# Reshaping a nanobody against ribosome-binding factor A

A tyrosine on a β-strand is the landmark of this site on ribosome-binding factor A from Rhodovulum, a surface built of strands, helices and loops. The binder is a nanobody of 118 residues. All structures and binding outcomes described here are computed, and none is measured.

Target: MENIAKAIEEVVRDRFADVRIVRVDVEEGQDHDGDQVFFVRVVFDSEIKDLDAAKLSGITRHLRSRLFDLGDERFPYTRFISQADFEGEAA

Starting nanobody: EVQLQESGGGLVQAGGSLRLSCAASGSDLSGELMGWYRQAPGKQREVVAVISSRGSTSYVDSVKGRFTISRDNAKNTVYLQMNSLKPEDTAVYYCNVIGQEGGPGGEWGKGTLVTVSS

A model of the two together, with the target as the first chain:
């Protein structure tokens, strides 16, 4: 798990190298159908307007490619949350 | 199990406008980053606009200044206002949750066809 979580974080940080990524949280779990998946939460210190929409939409493809290289077929459900929104949720 | 229903497409002349709707059911999407996508014949599906839970937006360059994404969380609905339409905007338009596309529970809807005549 630590190796996989680190690999996921590396893909995220590489793809958004020009944005301050506050944290990348990776959790194992099951989807609605009971399939094993990852839940990935990306917290960034910026506004959504500072993120490239095309890079946002392509992230699961890039993560799946890296996971496949590691022998893992679990789908990486990825959620992007600004630090301001994350703090507002917690409040 | 989210179900997404796109609507509002049609045939319009270049320079015209359309407003697309994406109604969600089965799950509350108010906390999610939502996107509008389009797929032209023979091309890959591409994102055109993204909106955060708090209404912050991002657009691809080809639609900036012409398209506006918005959301009504009380109705669990996302909208795309398309102005100054060009023939190049002709595509089937889809909505989805950013980061869940193509996965279980992030399946694509039927989309809504937009045809822009010159």
């Amino acid at each position: 798990m630590e190796n996989i979580a680190k690999a996921i974080e590396e893909v995220v940080r590489d793809r958004f190298a020009d944005v301050r990524i506050v944290r990348v949280d990776v959790e194992e779990g099951q989807d609605h159908d009971g399939d094993q998946v990852f839940f990935v939460r990306v917290v960034f210190d910026s506004e959504i307007k500072d993120l490239d929409a095309a890079k946002l939409s392509g992230i699961t493809r890039h993560l799946r490619s890296r996971l496949f290289d590691l022998g893992d077929e679990r789908f990486p459900y990825t959620r992007f949350i600004s630090q301001a929104d994350f703090e507002g949720e917690a409040a | 199990e989210v179900q997404l229903q796109e609507s509002g497409g049609g045939l319009v002349q270049a320079g015209g406008s359309l407003r697309l709707s994406c109604a969600a059911s089965g799950s509350d999407l108010s906390g999610e980053l939502m996107g509008w996508y389009r797929q032209a014949p023979g091309k890959q599906r591409e994102v055109v606009a993204v909106i955060s839970s708090r209404g912050s937006t991002s657009y691809v360059d080809s639609v900036k200044g012409r398209f506006t994404i918005s959301r009504d969380n009380a109705k669990n609905t996302v909208y795309l206002q398309m102005n100054s339409l060009k023939p190049e905007d002709t595509a089937v338009y889809y909505c989805n949750v950013i980061g869940q596309e193509g996965g279980p529970g992030g399946e694509w809807g039927k989309g809504t066809l937009v045809t822009v005549s010159s």

At the start, the binder's CDR3 loop meets the target strand carrying that tyrosine, Tyr77. CDR1 reaches target Arg79 and Phe80, CDR2 contacts target Ile48 and Asp85, and the framework rests on target Ala53 and Ser57. Each variant is made from, and compared with, the best design so far, called the parent.

## 1. S56V+G99R

Carrying S56V+G99R, the binder is predicted to bind far worse than the parent, which is retained. In the parent, Ser56 of CDR2 only grazes the target, while Gly99 of CDR3 forms a backbone-to-backbone hydrogen bond with target Thr78. The variant has no reliable pose. Arginine may crowd that close approach, although valine could also be responsible.

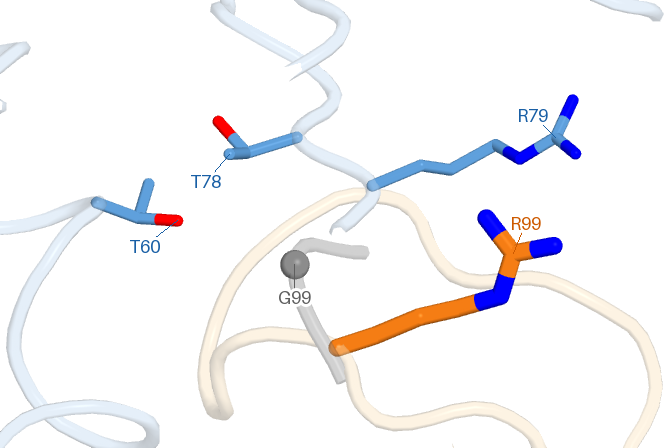
G99R is shown with the old residue in gray, the new in orange, and target Thr60, Thr78 and Arg79 in blue. Each close-up shows one of several predicted models, with close polar atoms joined by dashes; the text follows the consensus of the predictions, so the two can differ.

## 2. E101K+G102L

The E101K+G102L variant, set against the parent, is modelled as a roughly equivalent binder and is not kept. Both CDR3 positions originally make only marginal contact. Lys101 gains a salt bridge to target Asp31 and lies against Phe75 and Tyr77, while Leu102 finds no lasting partner. Binder Pro104 loses its contacts with the same aromatic residues, perhaps cancelling the gain.

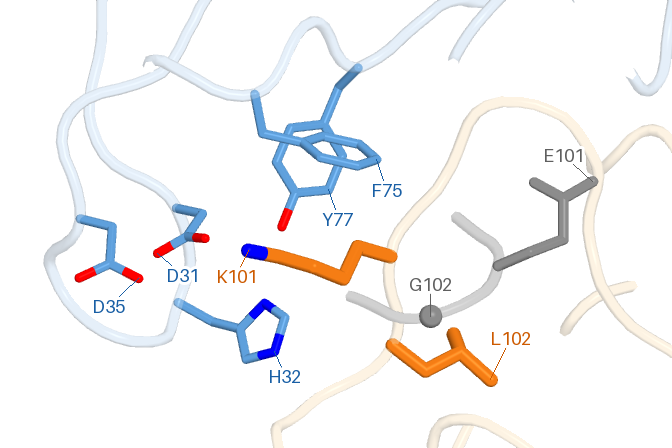
E101K+G102L is shown near target Asp31, Phe75 and Tyr77, with the old binder laid onto the new pose.

## 3. G31K+Q100F

For G31K+Q100F, predicted binding is stronger than the parent's, and the variant becomes the new parent. Gln100 rests on target Tyr77 alone, whereas Phe100 also reaches Arg79, and an aromatic ring suits both neighbours. In CDR1, Lys31 gives up glycine's backbone hydrogen bond to target Arg79, while binder Gly99 gains one to target Thr60. Phenylalanine seems the likelier contributor, though neither change is tested alone.

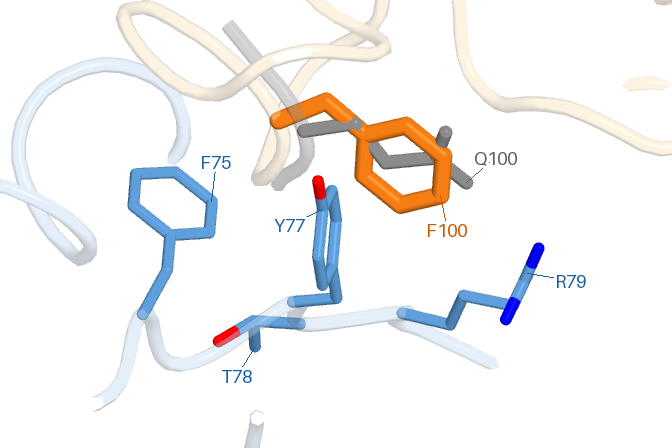
Q100F is shown beside target Tyr77 and Arg79.

## 4. K31L+F100Y

With K31L+F100Y, the binder is expected to bind worse than the parent, so both changes are dropped. Leu31 brushes target Arg79 and Glu89, where lysine has no stable contact. Tyr100 keeps target Tyr77 but loses Arg79, and binder Glu101 loses a hydrogen bond to target Thr60. The added hydroxyl may shift the ring, but its cost cannot be separated from leucine's.

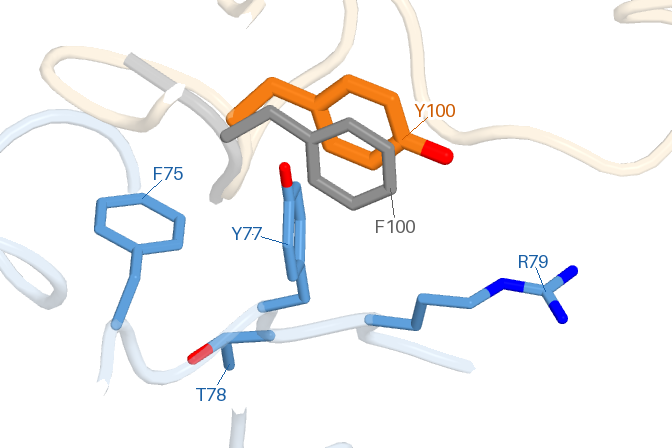
F100Y is shown with target Phe75, Tyr77 and Arg79.

## 5. S58D+G99L+G105Y

The S58D+G99L+G105Y variant is computed to be a far weaker binder than the parent and is discarded. In the parent, Ser58 touches target Ile48 and hydrogen-bonds to the Leu51 backbone, Gly99 bonds to target Thr60 and Thr78, and Gly105 skims target Tyr77. No dependable pose emerges for the variant. A charge beside nonpolar residues and added bulk at position 99 are both plausible liabilities.

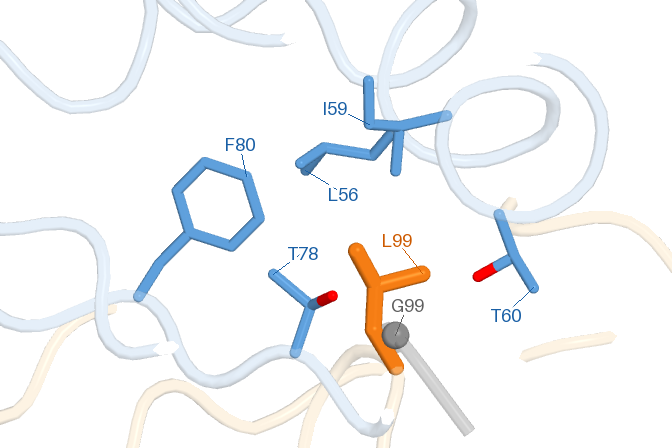
G99L is shown among target Leu56, Thr60, Thr78 and Phe80.

## 6. G99Q+F100G

In the case of G99Q+F100G, modelled binding is weaker, and the parent stands. Gln99 loses glycine's hydrogen bonds to target Thr60 and Thr78. Gly100 takes over the backbone bond to Thr78 but has no ring to cover target Tyr77 and Arg79, suggesting that the loop slips by a residue. Contacts also shift elsewhere, with binder Val47 leaving target Ala53 and Ser57.

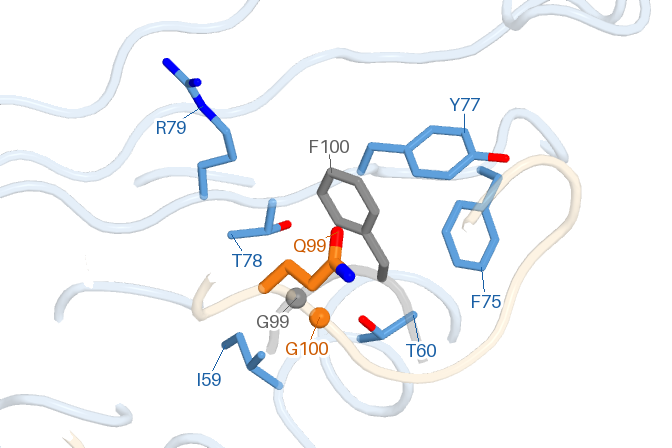
G99Q+F100G is shown with target Thr60, Tyr77, Thr78 and Arg79.

## 7. S56Y+G102I

Bearing S56Y+G102I, the binder is predicted to bind far worse than the parent and is set aside. The parent's Ser56 lightly touches target Glu47, Ile48 and Lys49, and its Gly102 grazes target Arg64 and Phe75. The variant cannot be placed with confidence, so contacts do not explain the loss.

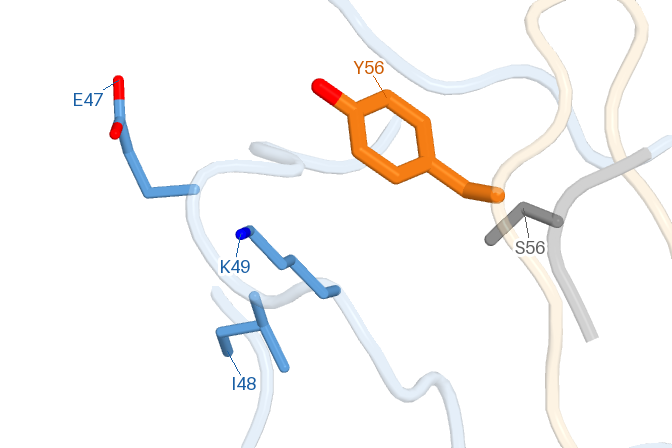
S56Y is shown near target Glu47, Ile48 and Lys49.

## 8. K31R+T57S+E101L

The K31R+T57S+E101L variant is a weaker predicted binder than the parent and is not adopted. Unlike lysine, Arg31 engages target Gly88 and Glu89, while binder position 57 stays peripheral. Leu101 cannot make glutamate's side-chain hydrogen bond to target Thr60, and binder Arg54 loses its salt bridge to target Asp85. These losses may outweigh the new contacts.

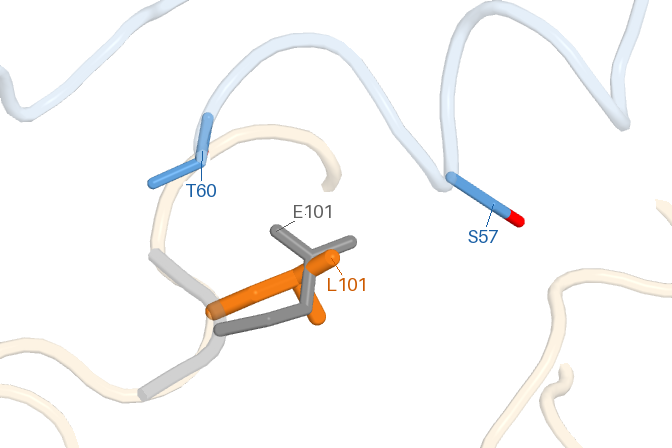
E101L is shown beside target Ser57 and Thr60.

## 9. L33Y+I98S

For L33Y+I98S, computed binding is weaker, leaving the parent in place. Tyr33 in CDR1 keeps leucine's contacts with target Ile48 and Phe80 and adds hydrogen bonds to Ser82 and Asp85. Ser98 in CDR3, however, abandons isoleucine's packing against target Leu56 and Phe80, and neighbouring Gly99 loses its backbone bonds. New polar contacts apparently do not repay the lost hydrophobic cover and strand pairing.

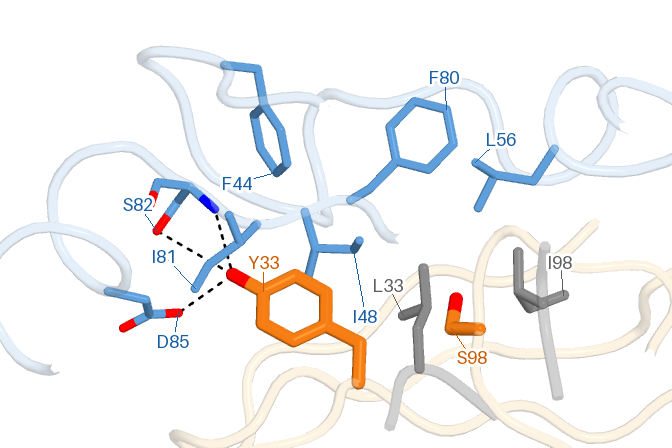
L33Y+I98S is shown with target Leu56, Phe80, Ser82 and Asp85.

## 10. R54S+F100I+E101D

Carrying R54S+F100I+E101D, the binder is expected to bind worse than the parent and is not pursued. Ser54 lacks the reach and charge for arginine's salt bridge to target Asp85. Ile100 loses the ring's contacts with target Tyr77 and Arg79, and the shorter Asp101 touches target Thr60 without glutamate's hydrogen bond. Any of these losses could contribute.

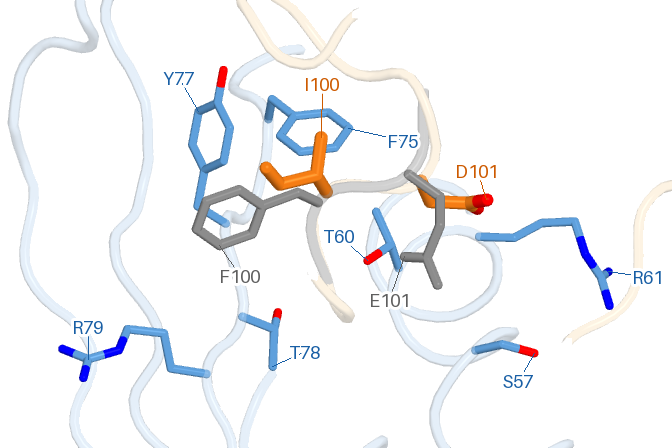
F100I+E101D is shown with target Thr60, Tyr77 and Arg79.

## 11. F100Y+G105D

The F100Y+G105D variant is modelled as about equal to the parent, which is retained. Tyr100 again holds target Tyr77 and loses Arg79. Where glycine hardly makes contact, Asp105 in CDR3 hydrogen-bonds to target His32 and engages Tyr77 through packing and a backbone bond. This gain may balance the losses, which include hydrogen bonds to target Thr60.

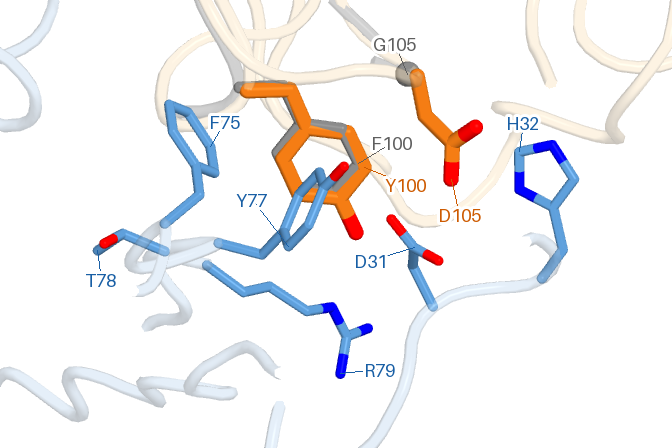
F100Y+G105D is shown with target His32, Tyr77 and Arg79.

## 12. E101R+P104V

For E101R+P104V, predicted binding is far weaker than the parent's, and the variant is rejected. The parent's Glu101 hydrogen-bonds to target Thr60, while its Pro104 sits loosely by target Asp31 to Asp33 and Tyr77. The variant yields no trustworthy pose, leaving the cause open. Positive charge alone seems an unlikely explanation, since variant 2 tolerates Lys101.

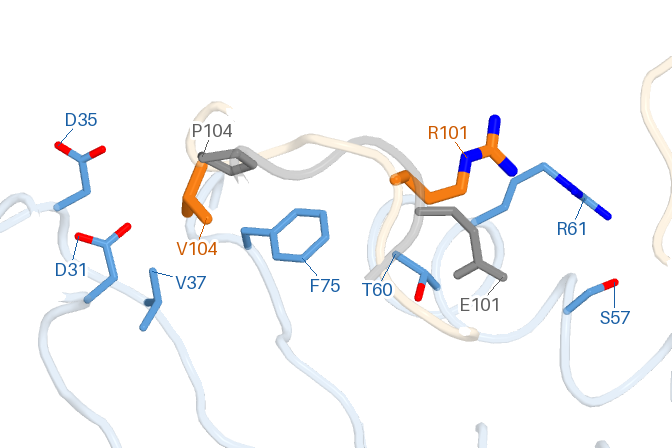
E101R+P104V is shown near target Asp31, Thr60, Arg61 and Phe75.

## 13. E32Y+S58L

With E32Y+S58L, the binder is computed to bind better than the parent and replaces it. Tyr32 in CDR1 exchanges a salt bridge with target Arg79 for packing against it, as binder Phe100 leaves that residue. Leu58 in CDR2 loses serine's hydrogen bond but nestles against target Ile48, Leu51 and Ala53. This nonpolar patch plausibly prefers leucine, although either change may drive the gain.

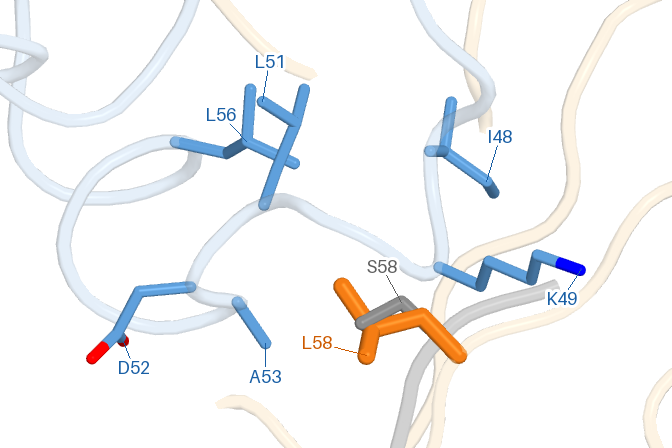
S58L is shown with target Ile48, Leu51 and Ala53.

## 14. I98V+G105E

The I98V+G105E variant, set against the parent, is a far weaker predicted binder and is dropped. Val98 keeps target Leu56 and Phe80 but loses Ser57. Glu105 forfeits glycine's backbone bond to target Tyr77 and finds no stable partner. Binder Gly99 also loses its bond to target Thr78, as in variant 9, which suggests that shortening residue 98 unsettles the strand pairing.

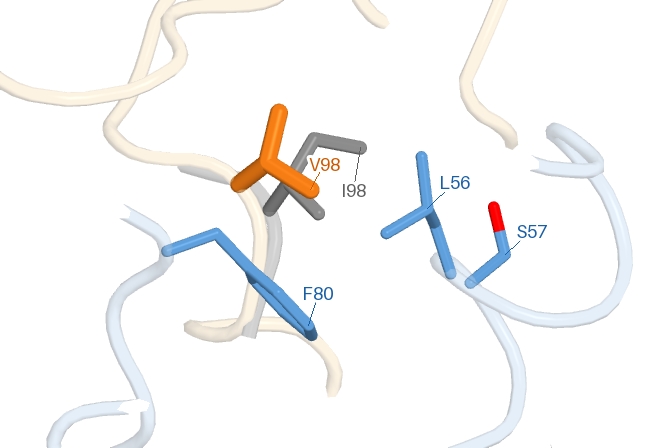
I98V is shown beside target Leu56, Ser57 and Phe80.

## 15. P104L+G105E+G106I

For P104L+G105E+G106I, modelled binding is stronger than the parent's, and all three CDR3 changes are carried forward. Leu104 trades proline's packing on target Tyr77 for a backbone hydrogen bond. Glu105 keeps glycine's bond to Tyr77, hydrogen-bonds to target His32 and lies against both and Asp31. Ile106, like glycine, makes no lasting contact. Since Glu105 is unengaged in variant 14, its value probably depends on the surrounding loop.

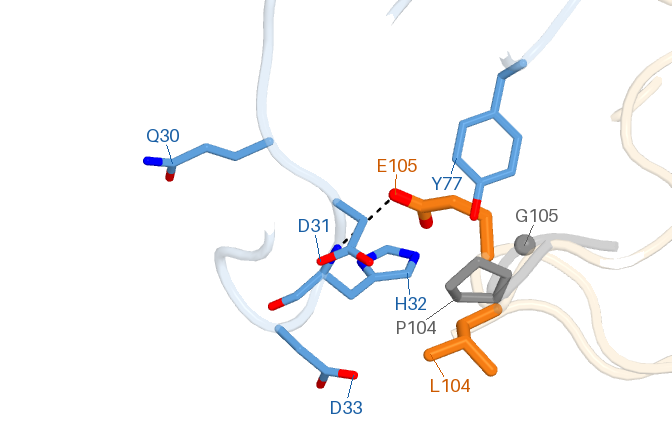
P104L+G105E is shown with target Asp31, His32 and Tyr77.

## 16. L33F+S56E

Carrying L33F+S56E, the binder is predicted to bind better than the parent and succeeds it. The parent's Leu33 rests on target Phe80, whereas Phe33 reaches Phe44 as well. Glu56 lies against target Ile48 just as serine does. A fuller fit against the aromatic pair is the likelier explanation, but the changes are not separated.

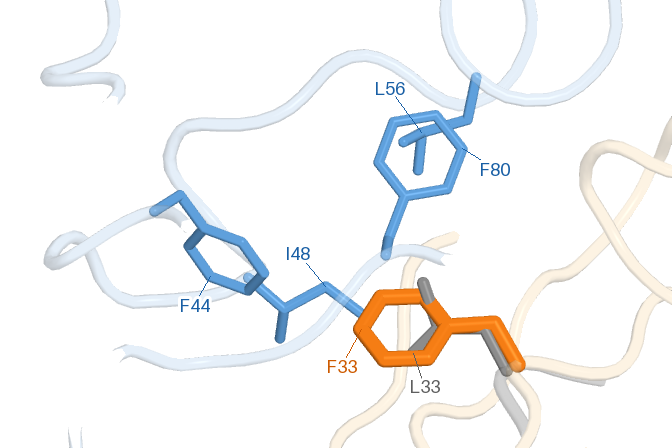
L33F is shown among target Phe44, Ile48, Leu56 and Phe80.

## 17. S52V+S53W

The S52V+S53W variant is computed to be a far weaker binder, so the parent remains. These CDR2 serines only brush target Ile48 and Asp85, respectively. The larger replacements may crowd the interface or distort the loop, but without a credible pose this is conjecture.

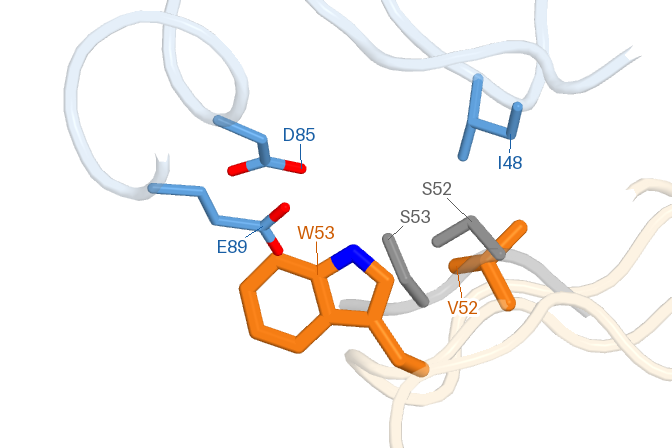
S52V+S53W is shown near target Ile48, Asp85 and Glu89.

## The final design and what the target favors

The best design is variant 16, which carries G31K+E32Y+L33F+S56E+S58L+Q100F+P104L+G105E+G106I. It is predicted to bind far better than the starting nanobody, with a confidently modelled interface.

Final nanobody: EVQLQESGGGLVQAGGSLRLSCAASGSDLSKYFMGWYRQAPGKQREVVAVISSRGETLYVDSVKGRFTISRDNAKNTVYLQMNSLKPEDTAVYYCNVIGFEGGLEIEWGKGTLVTVSS

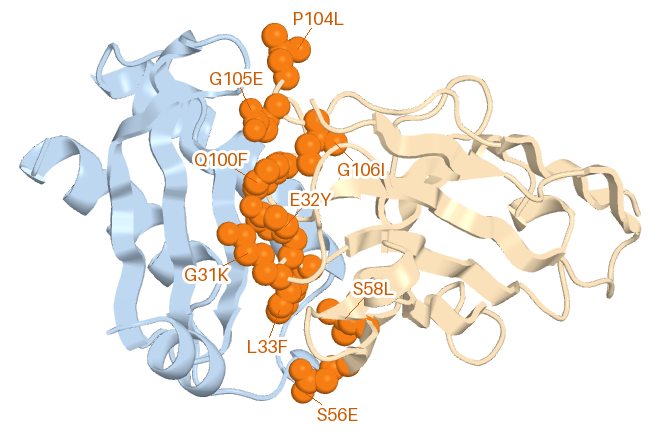
The final complex is shown with the target in pale blue, the binder in pale orange, and side chains that differ from the start as orange spheres.

The predictions favor a CDR3 that lies closely along the target strand. Glycine at binder position 99 pairs with the target Thr78 backbone, isoleucine at 98 covers target Leu56 and Phe80, and phenylalanine at 100 rests on target Tyr77. An acidic residue at 105 can hydrogen-bond to target His32 when the loop presents it suitably.

Around this core, the models favor aromatic residues at binder positions 32 and 33, the first against target Arg79 and the second against target Phe44 and Phe80. Leucine at 58 suits the target's Ile48, Leu51 and Ala53 patch, and arginine at 54 pairs with target Asp85. Because the changes come in groups, each preference is an inference.

The predictions disfavor variants that replace Gly99, shorten Ile98, remove the ring at 100 or enlarge Ser52 and Ser53 together. A binder residue that makes little contact is not necessarily free to change, and no variant that loses the Gly99 bond to target Thr78 makes up for it with new contacts elsewhere.